Q: What is the starting design, and how does it sit on its target?

A: It is a nanobody against the IS66 family insertion sequence element accessory protein TnpB.

Target: MEPWIMLFNSFSGLHVYLYRQPTDMRKSFEGLSGIVSSALDANPLSGDVFVFLNKRRDRIKLMLWDRDGFWIFYKRLEKGTFQLPAIDSSMDAVELSYDMLWLMIAGIDSNFIKRRPRYVLKNGTTC

Starting binder: EVQLQESGGGLVQAGGSLRLSCAASGSISSIRFMGWYRQAPGKQREVVAVIDLEGETRYVDSVKGRFTISRDNAKNTVYLQMNSLKPEDTAVYYCNVTLKGPIGKNEWGKGTLVTVSS

The two are predicted to dock like this:
């Protein structure tokens, strides 16, 4: 079982945020933490999951604080791209459900899912 | 909304100590974390330390063992005890709260300057 799957099996109280701007995958802990702190005005130490994609969308990093340090989970697709969910938002970050994150990582296009994902945006609540 | 008031910054020699404080007022029931961030000239703002409602503390690696965050729940005040200060700790220090709910609900203080001379 992949280590990151074990971390996500208990999601009570965790939030998953996708940063919508292209991110340079050379960034590591300090660089990604800086994006969370500066561009998202968020807490990189909260334990919430922050998701970053490169411009080509063939590389993804997931970062979270866990007890005494950061984890970064990094995946590179050898073919194809990660498919972003259809999200109607002007925000630089959007909250994802666990199901949406899993579909994106697994390479399943969320646009083929019959039921549209629901998102609650702080500045404009939608169902 | 939450209002934040920082104090305690100043000029100190390397190896010295300072204690920052930040009082929160307003809609304080929505707070998940209180904490401190800093921004040195020409650099991105970085998290320094946070403390949750249960008193659990989290620190960035560069300050572990030197800085201590604490909270007085009765006063809704967070403190940052900064020991063994180094010139690279020179920055504007911002008090911050992380609120319950969606991203983008953090509130910031005006900041307090800490200058560490060599």

All structures and binding effects here are computed, not measured. Numbering is sequential along each chain, with no antibody scheme.

The binder lies along a target helix and the following loop. Its framework residues Y37, Q44, R45 and V47 meet the target between G34 and L45. In CDR1, R32 forms a salt bridge with target D48, and F33 rests on target S46. In CDR2, V50 and R58 lie against target L45, while CDR3 reaches target Y17, L40 to N43, and A93.

Q: How is binding affected by G101R, in CDR3?

A: Very negatively, the prediction says. Binder G101 only grazes target Y17, and with arginine there is no reliable pose. A long, charged side chain may be hard to accommodate here.

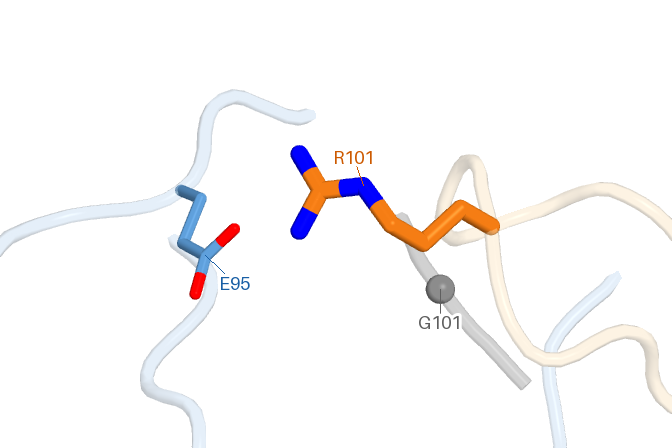
G101R beside target E95, with the old side chain gray, the new one orange and target residues blue. Each close-up shows one of several predicted models, with close polar atoms joined by dashes; only those that persist from model to model count as bonds in the text.

Q: Do R58F and G101I together strengthen or weaken the complex?

A: They are predicted to weaken it greatly, leaving its arrangement uncertain. Binder R58 hydrogen-bonds to the backbone of target L45 and S46 and lies against target L45 and W65. Phenylalanine cannot supply those bonds, though the isoleucine could also be responsible.

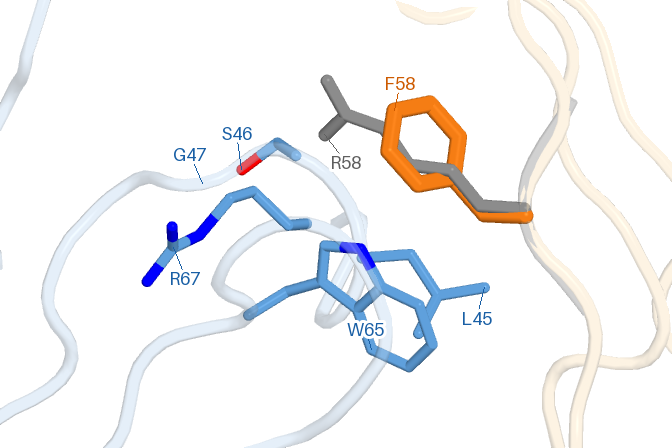
R58F laid onto the baseline's pose, near target L45, S46 and W65.

Q: How does K105R, in CDR3, affect the favourability of binding?

A: It goes down in the model. Binder K105 has no steady contact to lose, and arginine keeps its charge, yet the pose becomes doubtful. The contacts don't explain this.

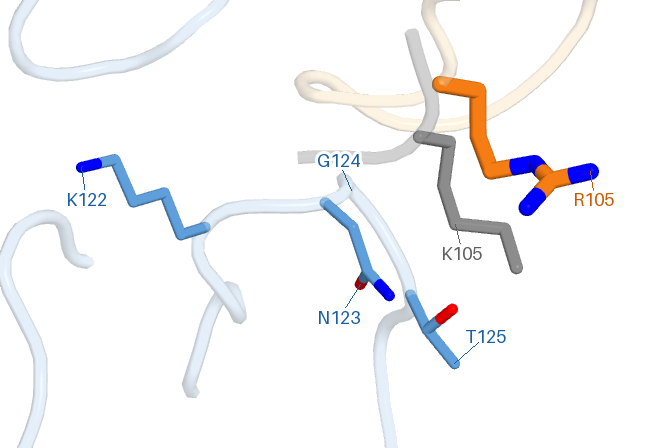
K105R with target K122, N123, G124 and T125.

Q: Imagine a binder differing from the baseline only by R58E. How would its affinity compare?

A: Its predicted affinity is much lower, with no dependable pose. Glutamate is shorter, oppositely charged and unable to donate hydrogen bonds to the target's backbone carbonyls, which suggests that arginine's reach and donor groups matter.

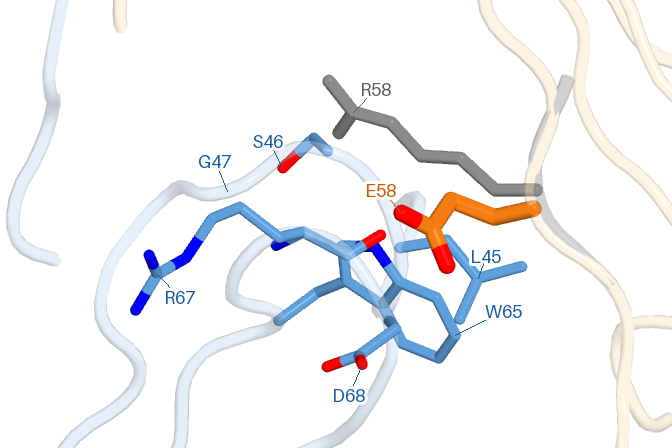
R58E laid onto the baseline's pose, near target L45, S46, W65 and R67.

Q: What happens to binding with P102Q and N106L, both in CDR3?

A: It likely goes up a lot, and this variant becomes the baseline. Binder Q102 only brushes target Y17, as proline did, and L106 gives up asparagine's packing and backbone hydrogen bond at target D41.

The gains come elsewhere. Binder K105 now bonds backbone to backbone with target D41 and packs against target A42. Binder R45 adds a backbone hydrogen bond to target S37, while binder Y37 loses its bond to target A42. CDR3 may be settling differently, but neither mutation can be credited alone.

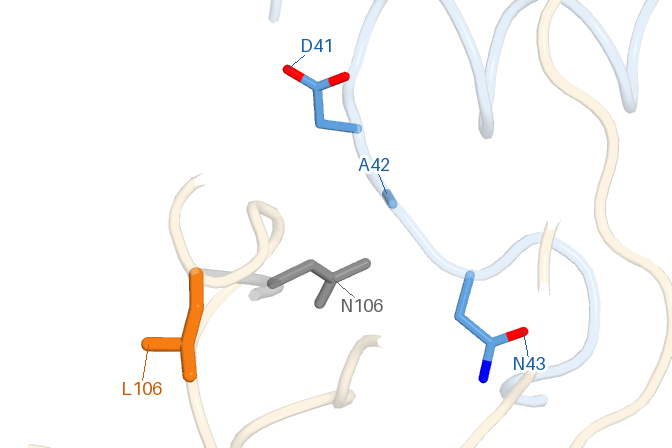
N106L beside target D41, A42 and N43.

Q: Is the I103Y variant better, worse or the same as this baseline?

A: Far worse, by prediction. Binder I103, in CDR3, nestles against target Y17, L40 and F50, and tyrosine yields no trustworthy pose. This hydrophobic patch probably suits a compact side chain better than a large ring with a hydroxyl.

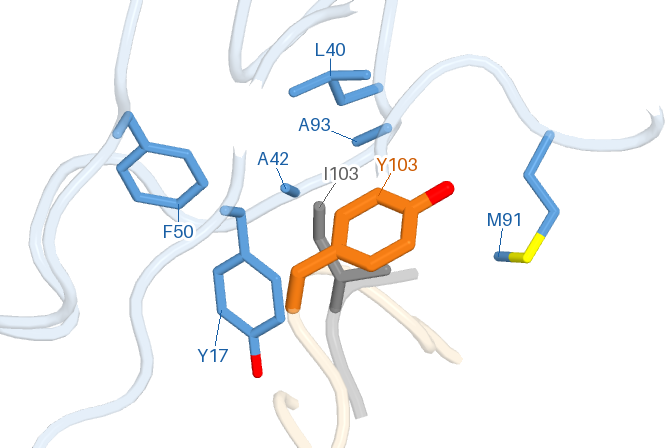
I103Y among target Y17, L40, F50 and A93.

Q: How is binding affected by F33Y, in CDR1?

A: Very negatively in the model, which cannot place the binder with confidence. Binder F33 rests on target S46. Tyrosine adds only a hydroxyl, so the spot may lack room or a partner for one.

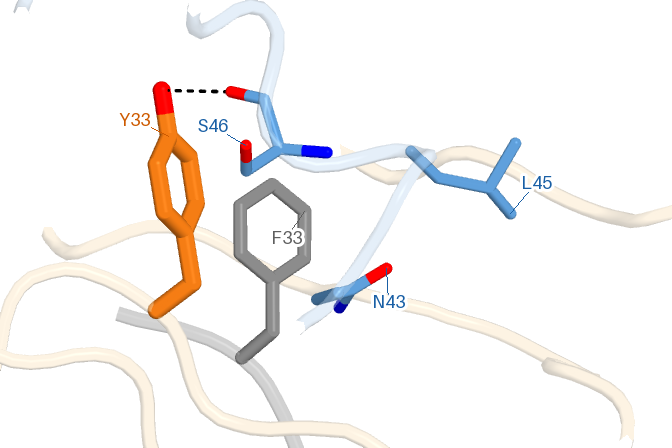
F33Y beside target N43, L45 and S46.

Q: Does G101V strengthen or weaken the complex?

A: It is predicted to strengthen it, and valine joins the baseline. Glycine here just grazes target H15, and valine only lightly touches target H15, Y17 and E95. But neighbouring binder Q102 gains a backbone hydrogen bond to target Y17 and packs against target Y17 and A42. Meanwhile binder I103 leaves target L40, and binder K105 leaves target D41. A small branched residue may steady the loop in a way that arginine does not.

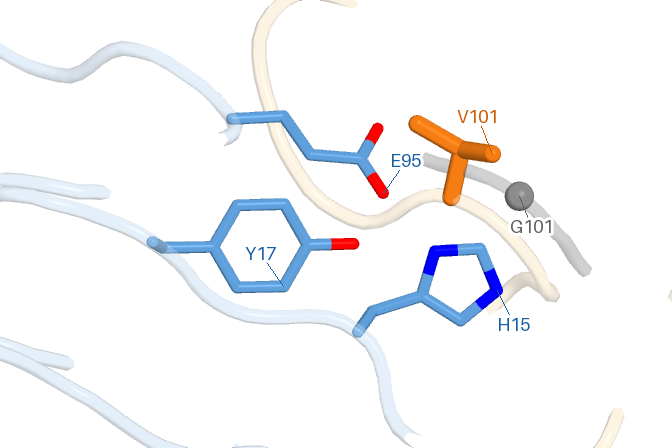
G101V near target H15, Y17 and E95.

Q: How do V101I and G104N affect the favourability of binding?

A: The computed favourability drops sharply, and the pose shifts. Binder I101 skims only target H15. Binder position 104 trades a faint touch on target M91 for faint ones along the target's tail, from V120 to T125. Binder K105 regains target D41, but Q102 loses its hold on target Y17 and A42. Either added bulk or the loss of a flexible glycine could be displacing the loop.

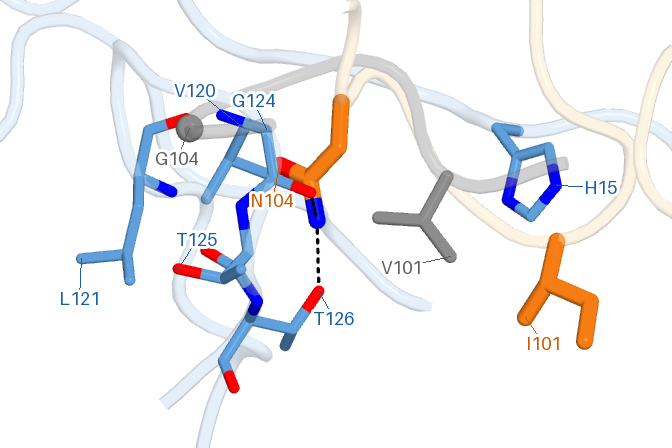
G104N and V101I, with the old binder laid onto the new pose, near target H15, V120, L121 and T125.

Q: Imagine the baseline with only F33P and Q102E changed. How would its affinity compare?

A: It is expected to be much lower, and no clear pose emerges. Proline removes the binder ring that lies on target S46. Binder Q102 hydrogen-bonds to target S46, D48 and the N43 backbone, so glutamate would bring a negative charge next to an aspartate. Either change could be enough.

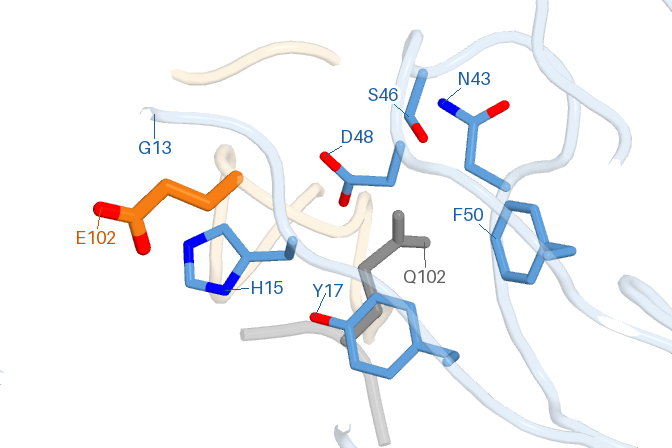
Q102E laid onto the baseline's pose, near target Y17, N43, S46 and D48.

Q: What happens to binding with V50I and R58K, in CDR2?

A: It likely falls a long way, with the binder's placement unresolved. Both original residues pack against target L45, and binder R58 also bonds to its backbone. Isoleucine may crowd that leucine, or lysine may be a poor substitute for arginine's broad, flat tip.

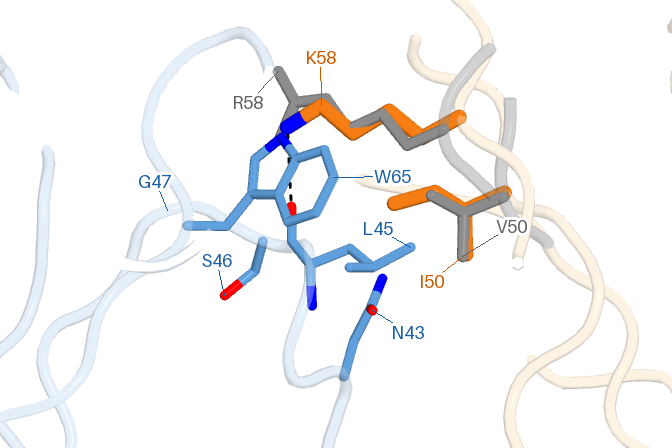
R58K and V50I near target L45, S46 and W65.

Q: Is the variant with L53S and Q102P better, worse or the same?

A: Worse, as modelled. Binder position 53, in CDR2, makes no lasting contact either way. Proline at 102 packs against target H15 and Y17 but loses all of glutamine's hydrogen bonds, and binder I103 slips off target A93 and V94. That points to the proline, though it is not tested alone.

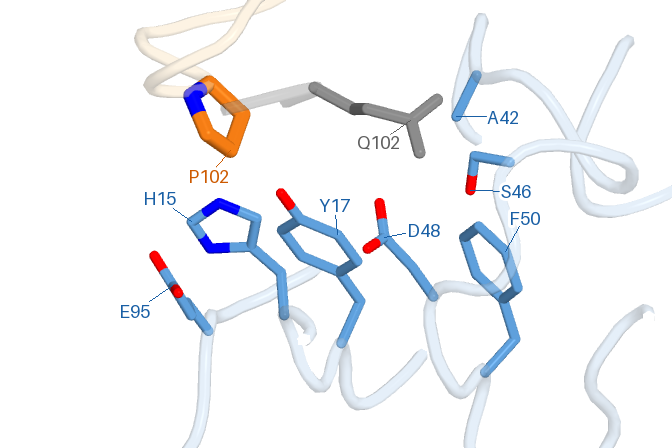
Q102P near target H15, Y17, S46 and D48.

Q: How is binding affected by R32D and R58T?

A: The predicted effect is strongly negative, and no convincing pose remains. Binder R32 bonds to the target S46 backbone and pairs with target D48, which aspartate would tend to repel. Threonine at 58 is probably too short to span target L45 and W65. Their shares can't be separated.

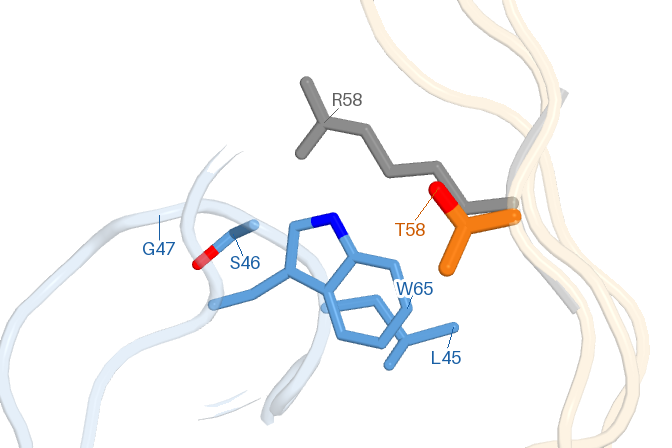
R58T laid onto the baseline's pose, near target L45, S46 and W65.

Q: Does R32F alone strengthen or weaken the complex?

A: It weakens it greatly in the prediction, leaving the pose in doubt. Phenylalanine can form neither the salt bridge to target D48 nor the hydrogen bond to target S46, so this site appears to want a positively charged donor.

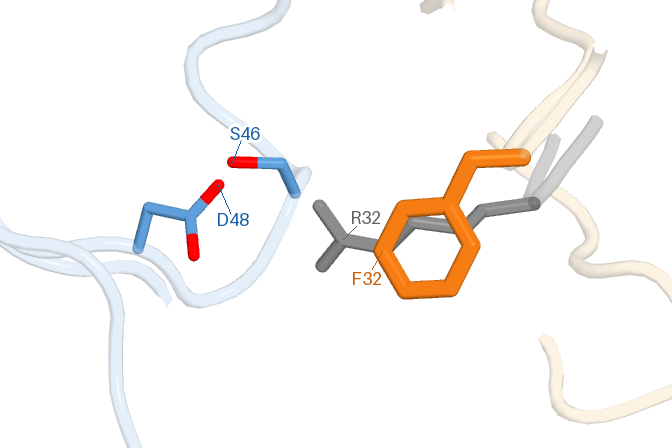
R32F beside target S46 and D48.

Q: How does L106I affect the favourability of binding?

A: It is computed to go down. Both side chains only brush target D41, but the pose shifts. Binder K105 gains packing and a salt bridge with target D41, while binder Q102 loses its hydrogen bonds to target Y17 and N43 and its packing on target A42. Branching nearer the backbone may reshape CDR3, and the new salt bridge seems not to compensate.

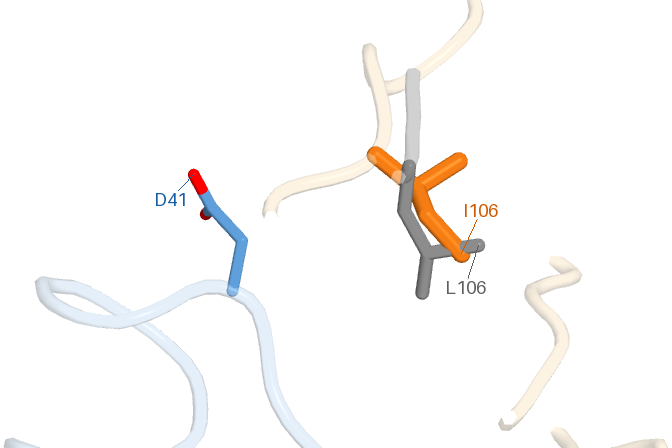
L106I beside target D41.

Q: Imagine a binder differing from the baseline only by Y59T. How would its affinity compare?

A: Its predicted affinity is roughly unchanged, so the baseline keeps tyrosine. Binder Y59, in CDR2, grazes target L45 and W65, and threonine grazes just W65. The ring seems to contribute little.

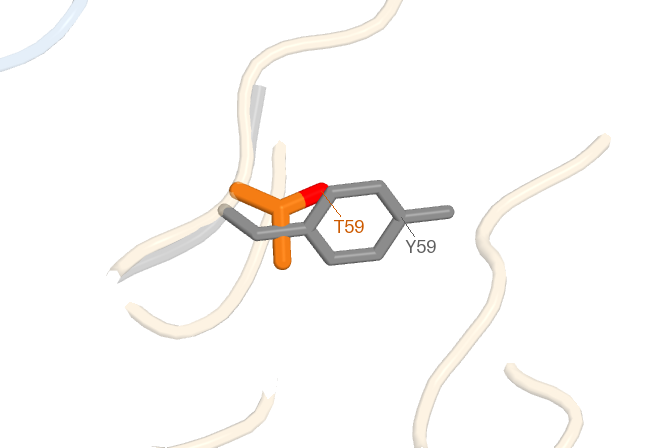
Y59T, with no target residue close enough to be drawn.

Q: What happens to binding with K100I and I103Y?

A: It likely drops steeply, with no settled pose. Binder K100 only skims target H15 and Y17, whereas binder I103 now packs against target Y17, A93 and V94. Tyrosine fared badly alone earlier, making it the likelier cause.

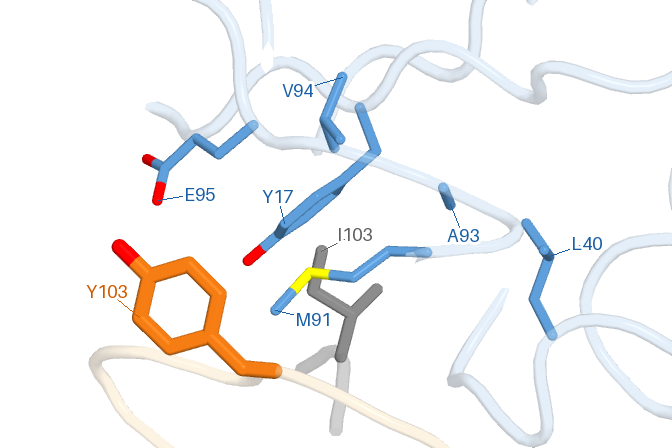
I103Y among target Y17, L40, A93 and V94.

Q: Is the variant with F33L and V101G better, worse or the same?

A: It is predicted to be far worse, and its pose is unreliable. Leucine replaces the binder's flat ring on target S46, and glycine undoes the earlier gain at 101. Both may contribute.

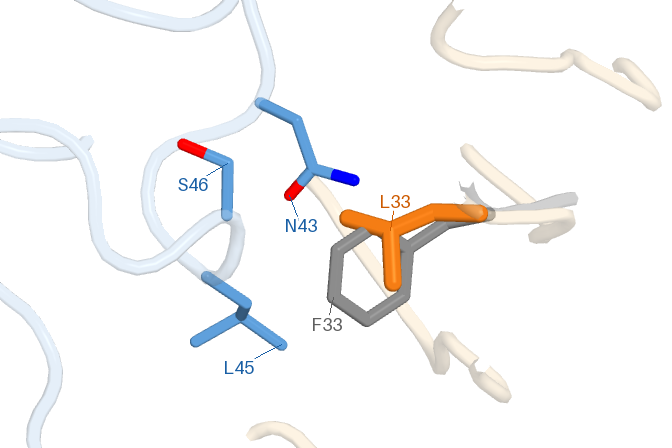
F33L beside target N43, L45 and S46.

Q: Which design comes out best overall?

A: The one carrying G101V, P102Q and N106L. It is predicted to bind far better than the start, with a confidently modelled interface.

Final binder: EVQLQESGGGLVQAGGSLRLSCAASGSISSIRFMGWYRQAPGKQREVVAVIDLEGETRYVDSVKGRFTISRDNAKNTVYLQMNSLKPEDTAVYYCNVTLKVQIGKLEWGKGTLVTVSS

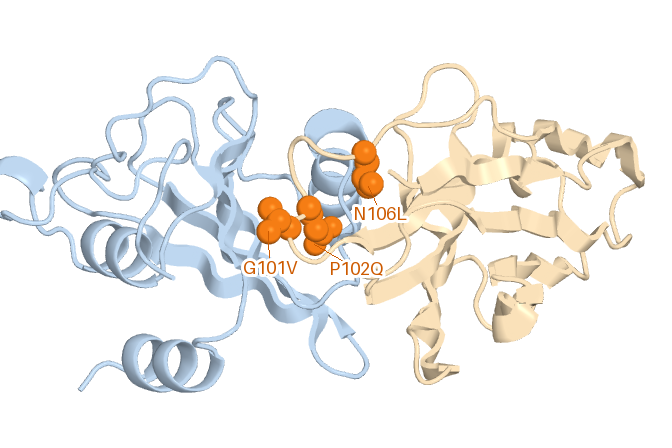
The whole final complex, with the target pale blue, the binder pale orange and the side chains that differ from the start as orange spheres.

Q: What does this target want from a binder?

A: The predictions favor a close fit around the target's loop from D41 to D48. On the binder, that means arginine at 32 for target D48, phenylalanine at 33 against target S46, and arginine at 58 to bond with the target L45 backbone and pack against target W65. Binder Y37, Q44, R45, V47, T98 and W108 also make contacts, but are never varied.

In CDR3, the predictions favor valine at 101, a neutral hydrogen-bonding glutamine at 102, a compact hydrophobic isoleucine at 103 against target Y17, A93 and V94, and leucine over isoleucine at 106. They disfavor replacing either arginine at 32 or 58, putting tyrosine at 33 or 103 or arginine at 101, and making even conservative changes that pull binder Q102 away from the target.